The binding site on this antibiotic biosynthesis monooxygenase, from the Terrabacteria group, poses a problem of mixed chemistry. It combines largely nonpolar helical surfaces, a strand with backbone groups available for hydrogen bonding, and a C-terminal stretch bearing charged, hydroxyl and aromatic side chains. A nanobody has to cover the greasy parts without stranding the polar ones. All structures and binding changes described here were computed, not measured.

Target sequence, possibly one domain of the protein: MRDCEVPPYPILEAVMLQIKPGTASAFEAAFRQASPIIASMRGYGGHDLHRCLEIPGKYLLLVRWETLEDRAIASY

Starting nanobody: QVQLQESGGGSVQPGGSLTLSCAASGYTDNIFLMGWFRQAPGKENEGVAAIARRSSSTTYADSVKGRFTISRDNAKDTVYLRMNSLKPEDTAIYYCASDVIYRSTGTGDVYWGQGTQVTVSS

Here is the predicted structure of the unmutated complex.
């Protein structure tokens, strides 16, 4: 029996970040270096970093996970 | 609130070695990774290395792979960057950074210290 198609990586973690104004370049450099660690975690399905145009220093990080347990472990 | 203190910078000749330290204090339980970035005069900030707080995962910039090693001592909330085979291009201010995620509120922060100067001159 074939069930309904399940989306890959159905768990979405959203993290709001507010960094110190005037430090966006340093933050983005640090984030680029950290991205491969996030990508190496079990159940990782991708991430996106979005910069808020209206609020300086505000970012939204979205990370996709295969299961809720995978998210919980990665947040250690 | 996380405070970071870098140390270990200095001047060396090309081919030399240095080890940087970064001690974290304050509310360190929510740190999920720590790392280093650097800024050389006239250049953009460059990520150098990072290490996960609770796993063995590490990452390095291509420009330092094979020469730099990041490690940690979780009992002291301290990370180290051992820099071997240093080149003039490694001259920069090195900053330790800490990424924190607060799962209960879905928020996070990044902290970094004052920086430590590394100078590699012939």
């Amino acid at each position: 029996m074939r069930d309904c198609e399940v989306p890959p990586y159905p768990i979405l973690e959203a993290v709001m970040l507010q960094i110190k104004p005037g430090t966006a370049s340093a933050f983005e450099a640090a984030f680029r270096q950290a991205s491969p660690i996030i990508a190496s975690m079990r159940g990782y399905g991708g991430h996106d970093l979005h910069r808020c145009l209206e609020i300086p220093g505000k970012y939204l990080l979205l990370v996709r996970w295969e299961t809720l347990e995978d998210r919980a472990i990665a947040s250690y | 609130q996380v405070q970071l203190q870098e140390s270990g910078g200095g001047s060396v000749q090309p081919g030399g070695s240095l080890t940087l330290s970064c001690a974290a204090s304050g509310y360190t339980d929510n740190i999920f990774l720590m790392g280093w970035f650097r800024q050389a005069p006239g250049k953009e900030n460059e990520g150098v290395a990072a290490i996960a707080r609770r796993s063995s995962s590490t990452t390095y910039a291509d420009s330092v792979k094979g020469r730099f090693t990041i490690s940690r001592d979780n009992a002291k909330d301290t990370v180290y960057l051992r820099m071997n085979s240093l080149k003039p291009e490694d001259t920069a201010i090195y900053y330790c950074a800490s990424d924190v995620i607060y799962r209960s509120t879905g928020t996070g922060d990044v902290y970094w210290g004052q920086g430590t100067q590394v100078t590699v001159s012939s």

Residues are numbered sequentially along each chain, not by an antibody scheme. Every swap was made in the binder, on the best design so far, called the current lead. At the start, the binder's CDR3 loop ran along the target strand at Met16, while CDR1, CDR2 and the framework lay against the helices.

Step 1 combined Ala50→Val in CDR2 with Thr107→Tyr and Asp109→Met in CDR3. Ala50 had rested against target Gln33, and the other two had only grazed the strand from Val15 to Gln18. Predicted binding was reduced. No reliable pose emerged, so the contacts offered no explanation.

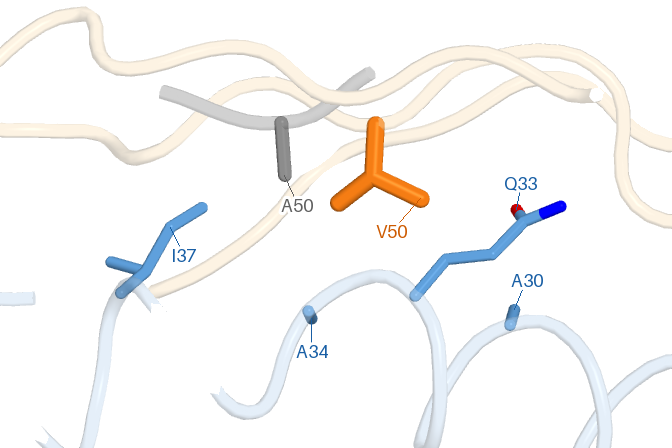
Ala50→Val near target Ala30, Gln33, Ala34 and Ile37, with the old side chain gray, the new one orange and target residues blue. Only one of the repeated predictions is pictured each time, with dashes for its possible hydrogen bonds; the discussion ignores those that don't recur across predictions.

Step 2 made Phe32→Arg in CDR1, Ser57→Arg in CDR2 and Gly106→Met in CDR3. Phe32 had brushed target Tyr76, Ser57 had contacted Ile37, and Gly106 had shared a backbone hydrogen bond with Met16. Predicted binding improved, and this variant became the current lead. Arg32 lay against target Ser75 and Tyr76, Arg57 hydrogen-bonded to Ser40, and Met106 kept the backbone bond while reaching Glu13. Binder Gly108 also gained a backbone bond to target Gln18. Longer side chains probably extended the interface, though none could be credited alone.

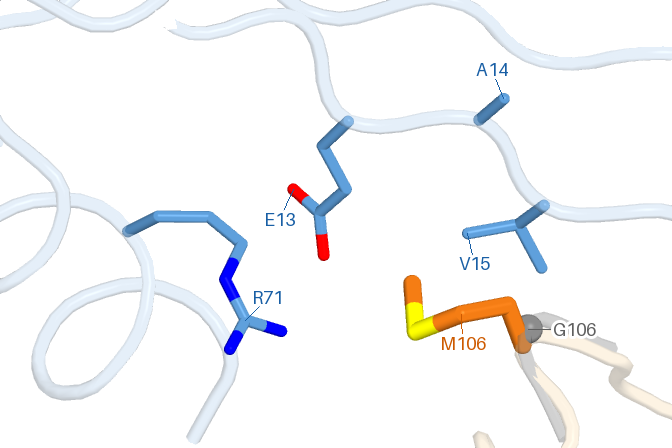
Gly106→Met beside target Glu13, Ala14, Val15 and Arg71.

Step 3 tested Thr59→Phe in CDR2 and Ile101→Met in CDR3. Thr59 had hydrogen-bonded to target Gln33 and touched Ile37, and Ile101 had sat against Val15. Predicted binding fell sharply, and no dependable pose remained. Phenylalanine cannot replace threonine's hydroxyl, which may have mattered, but the methionine could also have contributed.

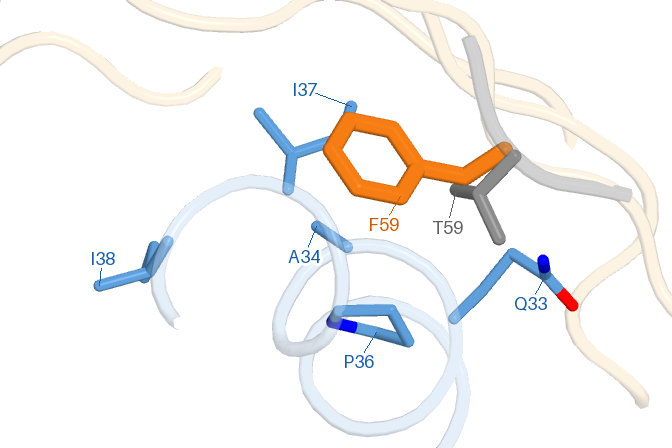
Thr59→Phe laid onto the earlier design's pose, with target Gln33, Ala34, Pro36, Ile37 and Ile38.

Step 4 brought Thr59→Leu together with Arg103→Glu and Gly108→Glu in CDR3. Besides Thr59's bond to target Gln33, these positions had supplied Arg103's hydrogen bond to Tyr76, near the like charge of Arg71, and Gly108's backbone bonds to Met16 and Gln18. The result was a large reduction in predicted binding, with no settled pose. One plausible cause was that Glu108 pointed a charge toward the target's hydrophobic residues.

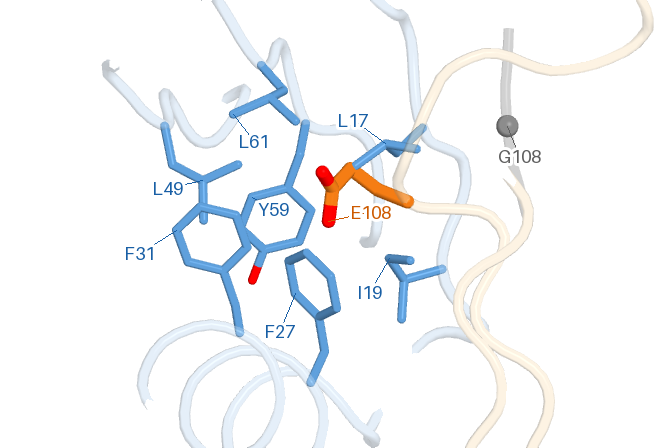
Gly108→Glu laid onto the earlier design's pose, with target Leu17, Ile19, Phe27, Phe31, Leu49, Tyr59 and Leu61.

Step 5 was the single swap Asp99→Leu, at a CDR3 position with no steady target contact. It improved predicted binding and was carried forward. Leu99 only just reached target Leu17, while binder Ser55 and Tyr60 gained backbone hydrogen bonds to target Tyr76 and Gln33. With so little direct contact, the benefit may have come from removing an unpaired charge beside a nonpolar surface.

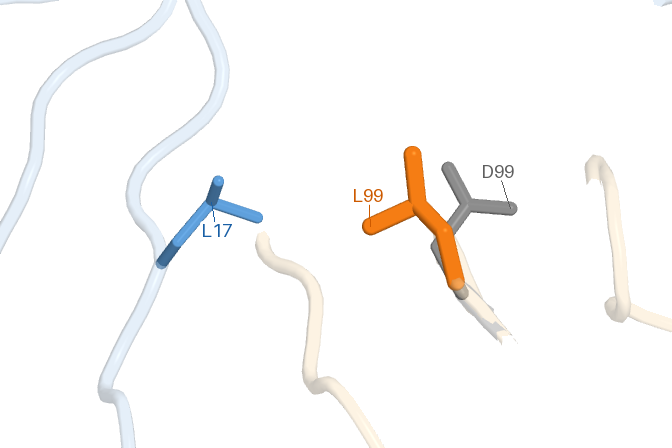
Asp99→Leu near target Leu17.

Step 6 paired Ala52→Ser in CDR2 with Asp109→Asn. Ala52 had touched target Ile37 and Tyr76, whereas Asp109 had skimmed Leu17 and Gln18. Predicted binding was improved, making this the current lead. Ser52 hydrogen-bonded to the backbone of target Ser75 and Asn109 to that of Gln18, although binder Ser55 lost its bond to Tyr76. Both new side chains can donate hydrogen bonds, unlike the old ones, which probably suited the exposed backbone.

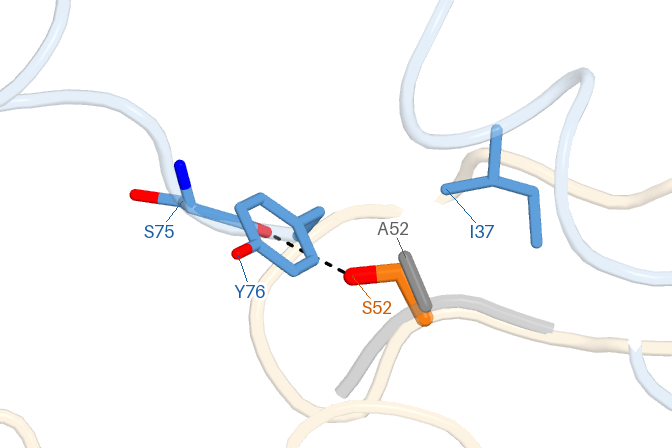
Ala52→Ser among target Ile37, Ser75 and Tyr76.

Step 7 introduced Ala50→Tyr and Arg57→Ile. In the current lead, Ala50 met target Ala34, and Arg57 lay across Ile37 and Met41 while hydrogen-bonding to Ser40. Predicted binding dropped steeply. Tyr50 spread over target Ala30, Gln33 and Ala34 and bonded to Gln33, but Ile57 retained only Ile37, and the framework's Asn45 lost its bond to target Ser25. The ring may have displaced the binder, or the lost arginine contacts may have dominated.

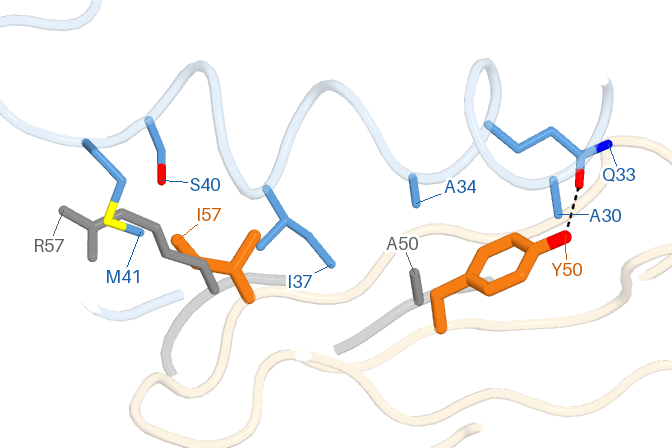
Ala50→Tyr and Arg57→Ile along target Ala30, Gln33, Ala34, Ile37, Ser40 and Met41.

Step 8 comprised Ser55→Arg in CDR2, Ile101→Val and Gly108→Ser. Ser55 had lightly touched target Ser75, Ile101 had contacted Val15 and Tyr76, and Gly108 had paired with the strand. Predicted binding was greatly reduced, and the complex could not be placed reliably. As in step 4, a side chain at position 108 may have disturbed the backbone pairing, although that was never tested alone.

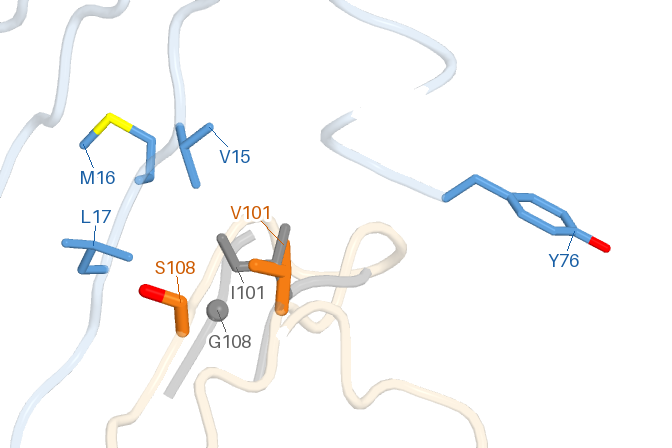
Gly108→Ser and Ile101→Val with target Val15, Met16, Leu17 and Tyr76.

Step 9 made Ile51→Val and Thr58→Asn, at CDR2 positions on the fringe of target Ile37, along with Arg103→Trp. By then Arg103 formed a salt bridge with target Glu13 and a hydrogen bond to the Arg71 backbone. Predicted binding declined. The CDR2 contacts stayed marginal, Trp103 leaned on Arg71 without either polar link, and binder Met106 left target Glu13. Loss of the charge pair was the likeliest cause.

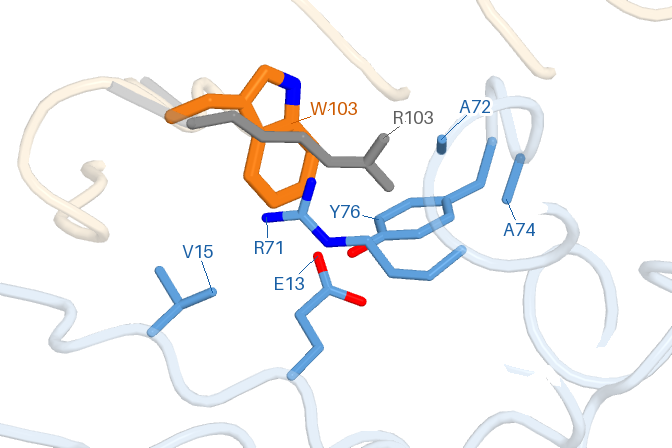
Arg103→Trp with target Glu13, Val15, Arg71, Ala72, Ala74 and Tyr76.

Step 10 tested Thr107→Tyr alone, where threonine had made glancing contact with target Val15 and Met16. Predicted binding was essentially unchanged, and the current lead was retained. The ring settled against Met16, apparently to little effect. This tolerance pointed to the other two swaps as the trouble in step 1, albeit in a different background.

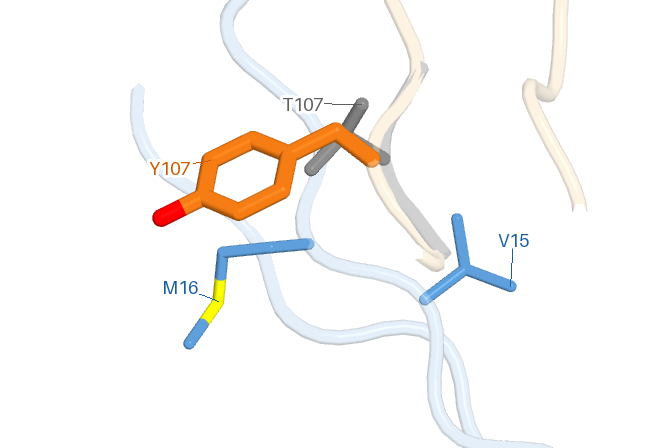
Thr107→Tyr beside target Val15 and Met16.

Step 11, Asn109→Phe, replaced the amide that hydrogen-bonded to the backbone of target Gln18. This swap reduced predicted binding. Phe109 rested on Gln18 without bonding to it, suggesting that nonpolar contact was a poor substitute at the strand edge.

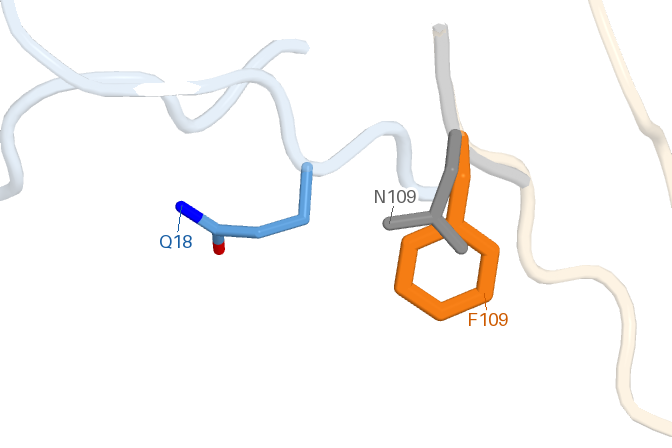
Asn109→Phe next to target Gln18.

Step 12 was Arg57→Phe, at the residue spanning target Ile37, Ser40 and Met41. A large fall in predicted binding followed. Phe57 touched only Ser40 and made no hydrogen bond. Binder Arg32 and Leu33 both left target Tyr76, and new bonds from Arg32 to Glu13 and Ser75 did not compensate. A rigid ring apparently could not match arginine's flexible chain and polar tip.

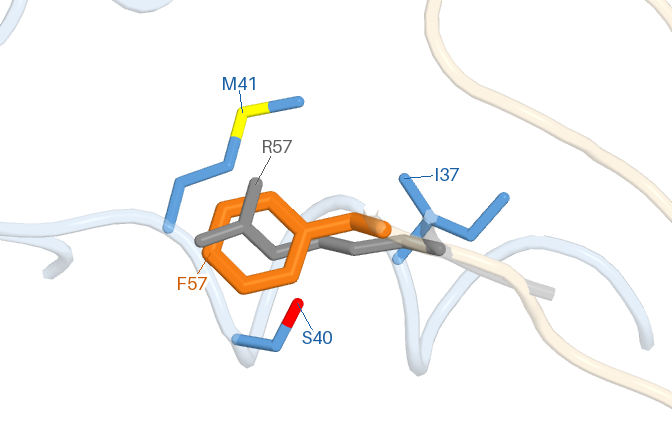
Arg57→Phe with target Ile37, Ser40 and Met41.

Step 13 reversed step 2 through Arg32→Phe, Arg57→Ser and Met106→Gly. Arg32 had contacted target Tyr76, Arg57 the helix around Ser40, and Met106 Glu13, Ala14 and the Met16 backbone. Predicted binding was reduced. Phe32 shifted to target Ile38, Met41 and Ser75, Ser57 bonded to Ser40 but missed Met41, and Gly106 kept only the backbone bond. Binder Ser52 also lost its bond to target Ser75. The three longer residues thus still seemed useful as a group.

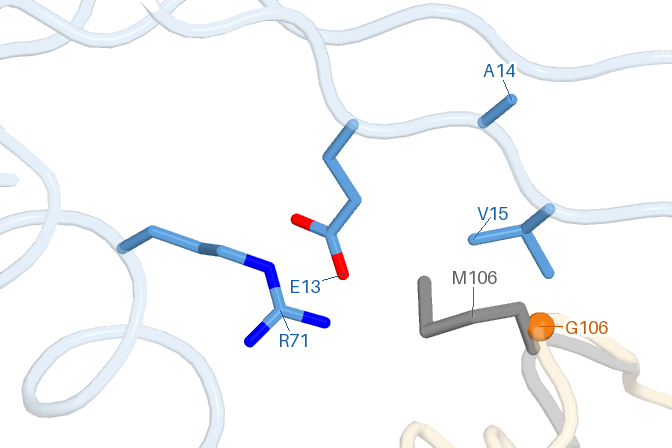
Met106→Gly near target Glu13, Ala14, Val15 and Arg71.

Step 14 joined Ser52→Phe with Thr107→Arg. Ser52 had bonded to the backbone of target Ser75, and Thr107 had been peripheral to Val15 and Met16. Predicted binding suffered a large reduction. Arg107 remained peripheral, while Phe52 traded the hydrogen bond for contact with Ile37, and binder Leu33 lost both target Ile37 and Tyr76. The ring probably crowded a space suited to a small residue.

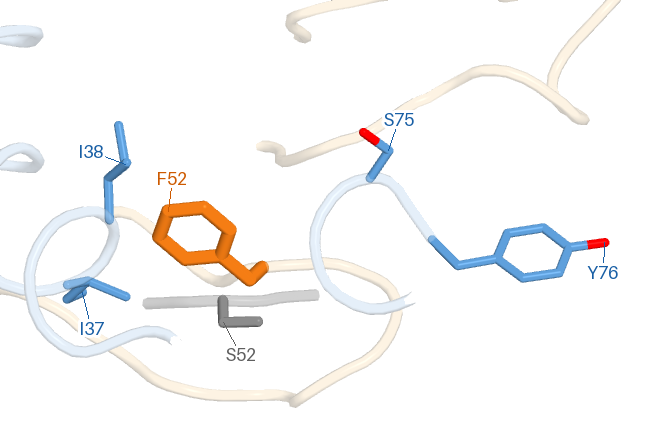
Ser52→Phe among target Ile37, Ile38, Ser75 and Tyr76.

Step 15 made Arg32→Ile and, in CDR2, Arg54→Lys. The former had lain against target Tyr76 and the latter had grazed Ser75. Predicted binding went down. Ile32 kept Tyr76 and Lys54 gained a backbone bond to it, but binder Leu33 and Ile101 lost that ring, and Ser52 lost its bond to target Ser75. Rearrangement around the target's C-terminus may have cost more than it added.

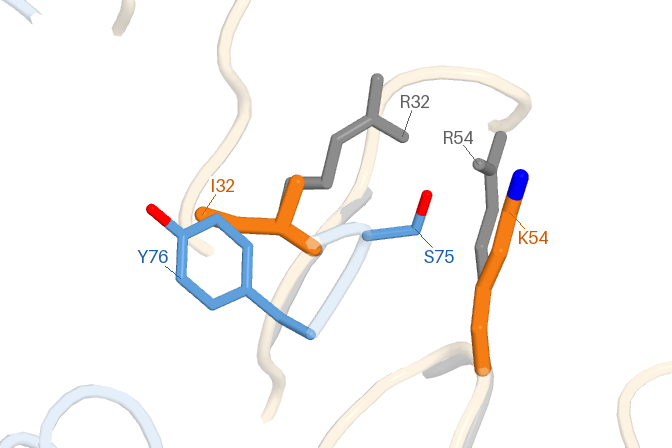
Arg54→Lys and Arg32→Ile beside target Ser75 and Tyr76.

Step 16 combined Arg32→Lys and Leu33→Ser in CDR1 with Ser55→Asn. Arg32 had touched target Tyr76, Leu33 had bridged Ile37 and Tyr76, and Ser55 had skirted Ser75. Predicted binding was much reduced. Lys32 hardly reached Ser75, and neither Ser33 nor Asn55 held a steady contact. Removing leucine from between two hydrophobic side chains was a likely contributor.

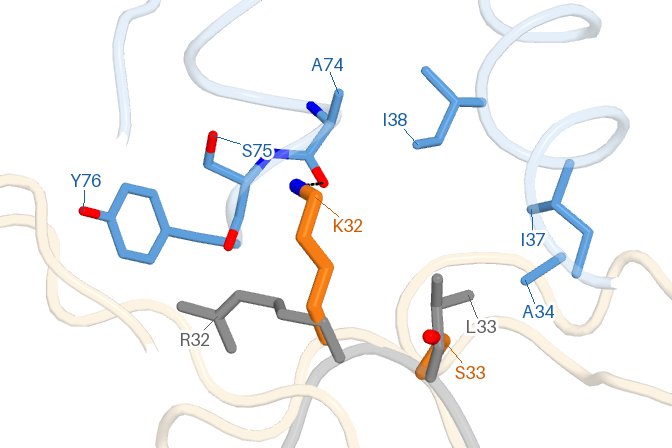
Leu33→Ser and Arg32→Lys with target Ala34, Ile37, Ile38, Ala74, Ser75 and Tyr76.

Step 17 introduced Thr59→Asp, Leu99→Phe and Arg103→Lys. Thr59 had bonded to the side chain and backbone of target Gln33 and touched Pro36 and Ile37. Leu99 had contacted Leu17, and Arg103 had linked Glu13 and Arg71. Predicted binding decreased substantially. Phe99 reached target Phe27, Ala30, Phe31 and Ala34, but Asp59 lost the backbone bond and Ile37, and Lys103 sat near Arg71's positive charge with no salt bridge. The polar losses may have outweighed the added packing.

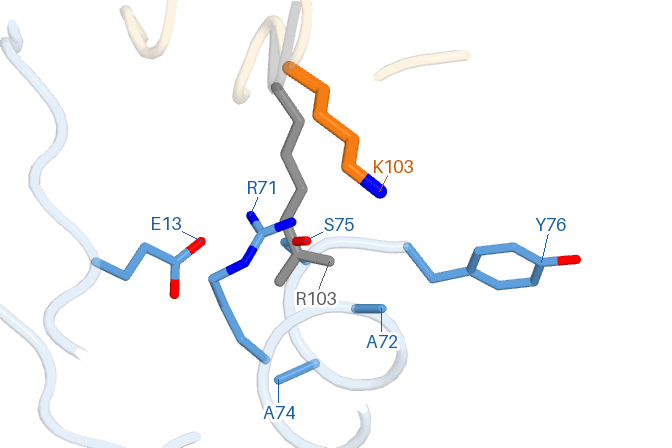
Arg103→Lys with target Glu13, Arg71, Ala72, Ala74, Ser75 and Tyr76.

Step 18 made Arg32→Phe, Arg103→Ser and Met106→Gly, at positions that had engaged target Tyr76, Glu13 and Arg71, and Glu13 through Met16, respectively. The variant showed reduced predicted binding. Phe32 found target Ile38, Met41 and Ile73 alongside Tyr76, Ser103 bonded to the Ala74 backbone, and Gly106 kept its bond to Met16. Neither CDR3 residue reached Glu13 any longer, which may explain the decline.

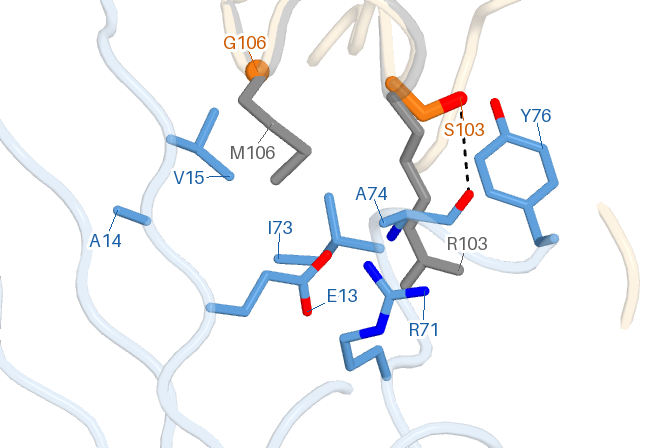
Met106→Gly and Arg103→Ser with target Glu13, Ala14, Val15, Arg71, Ile73, Ala74 and Tyr76.

Step 19 tested Arg57→Trp alone, at the contact with target Ile37, Ser40 and Met41. Predicted binding was sharply reduced. The pose shifted, Trp57 retained only Met41, binder Arg32 left target Tyr76, and binder Leu33 left both Ile37 and Tyr76. As with phenylalanine, a bulky ring that did not bond to Ser40 seemed to unsettle the neighboring contacts.

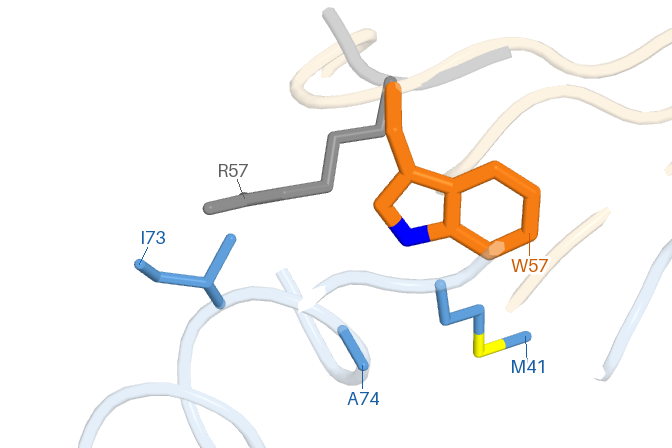
Arg57→Trp with target Met41, Ile73 and Ala74, the old binder laid onto the new pose.

The best design overall came from step 6 and carried Phe32→Arg, Ala52→Ser, Ser57→Arg, Asp99→Leu, Gly106→Met and Asp109→Asn. Its predicted binding was greatly improved over the start, although the modelled interface was only moderately confident.

Final nanobody: QVQLQESGGGSVQPGGSLTLSCAASGYTDNIRLMGWFRQAPGKENEGVAAISRRSSRTTYADSVKGRFTISRDNAKDTVYLRMNSLKPEDTAIYYCASLVIYRSTMTGNVYWGQGTQVTVSS

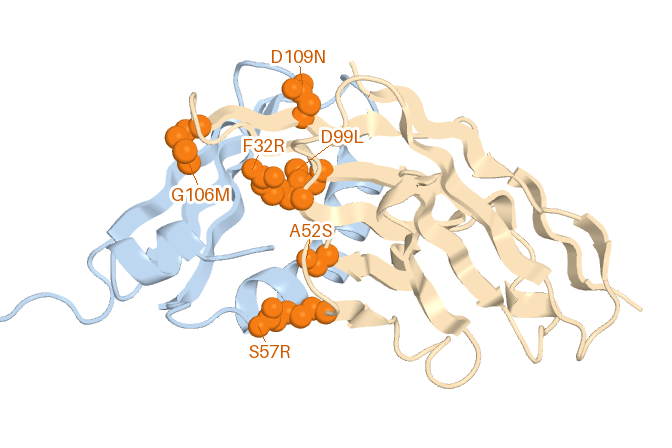
The whole final complex, with the target pale blue, the binder pale orange and side chains that differ from the start as orange spheres.

Along the target strand, the predictions favored backbone pairing from binder positions 106 and 108 to Met16 and Gln18, with a polar amide at 109 and leucine rather than aspartate at 99. On the helices, they favored arginine at 57 to span Ile37, Ser40 and Met41, while binder Val110 and Trp112 covered target Phe27 in the best design. Support for the other preferences came from combined swaps and was less certain. These were threonine at 59 for target Gln33, arginine at 103 and methionine at 106 for Glu13, a small hydroxyl at 52 for the Ser75 backbone, and binder Arg32, Leu33 and Ile101 around target Tyr76. The predictions argued most directly against aromatic rings at 57 and 109, and more tentatively against bulk at 50 or 52 and any side chain at 108. Where a ring displaced a hydrogen bond or salt bridge, its added contact did not make up the loss in predicted binding.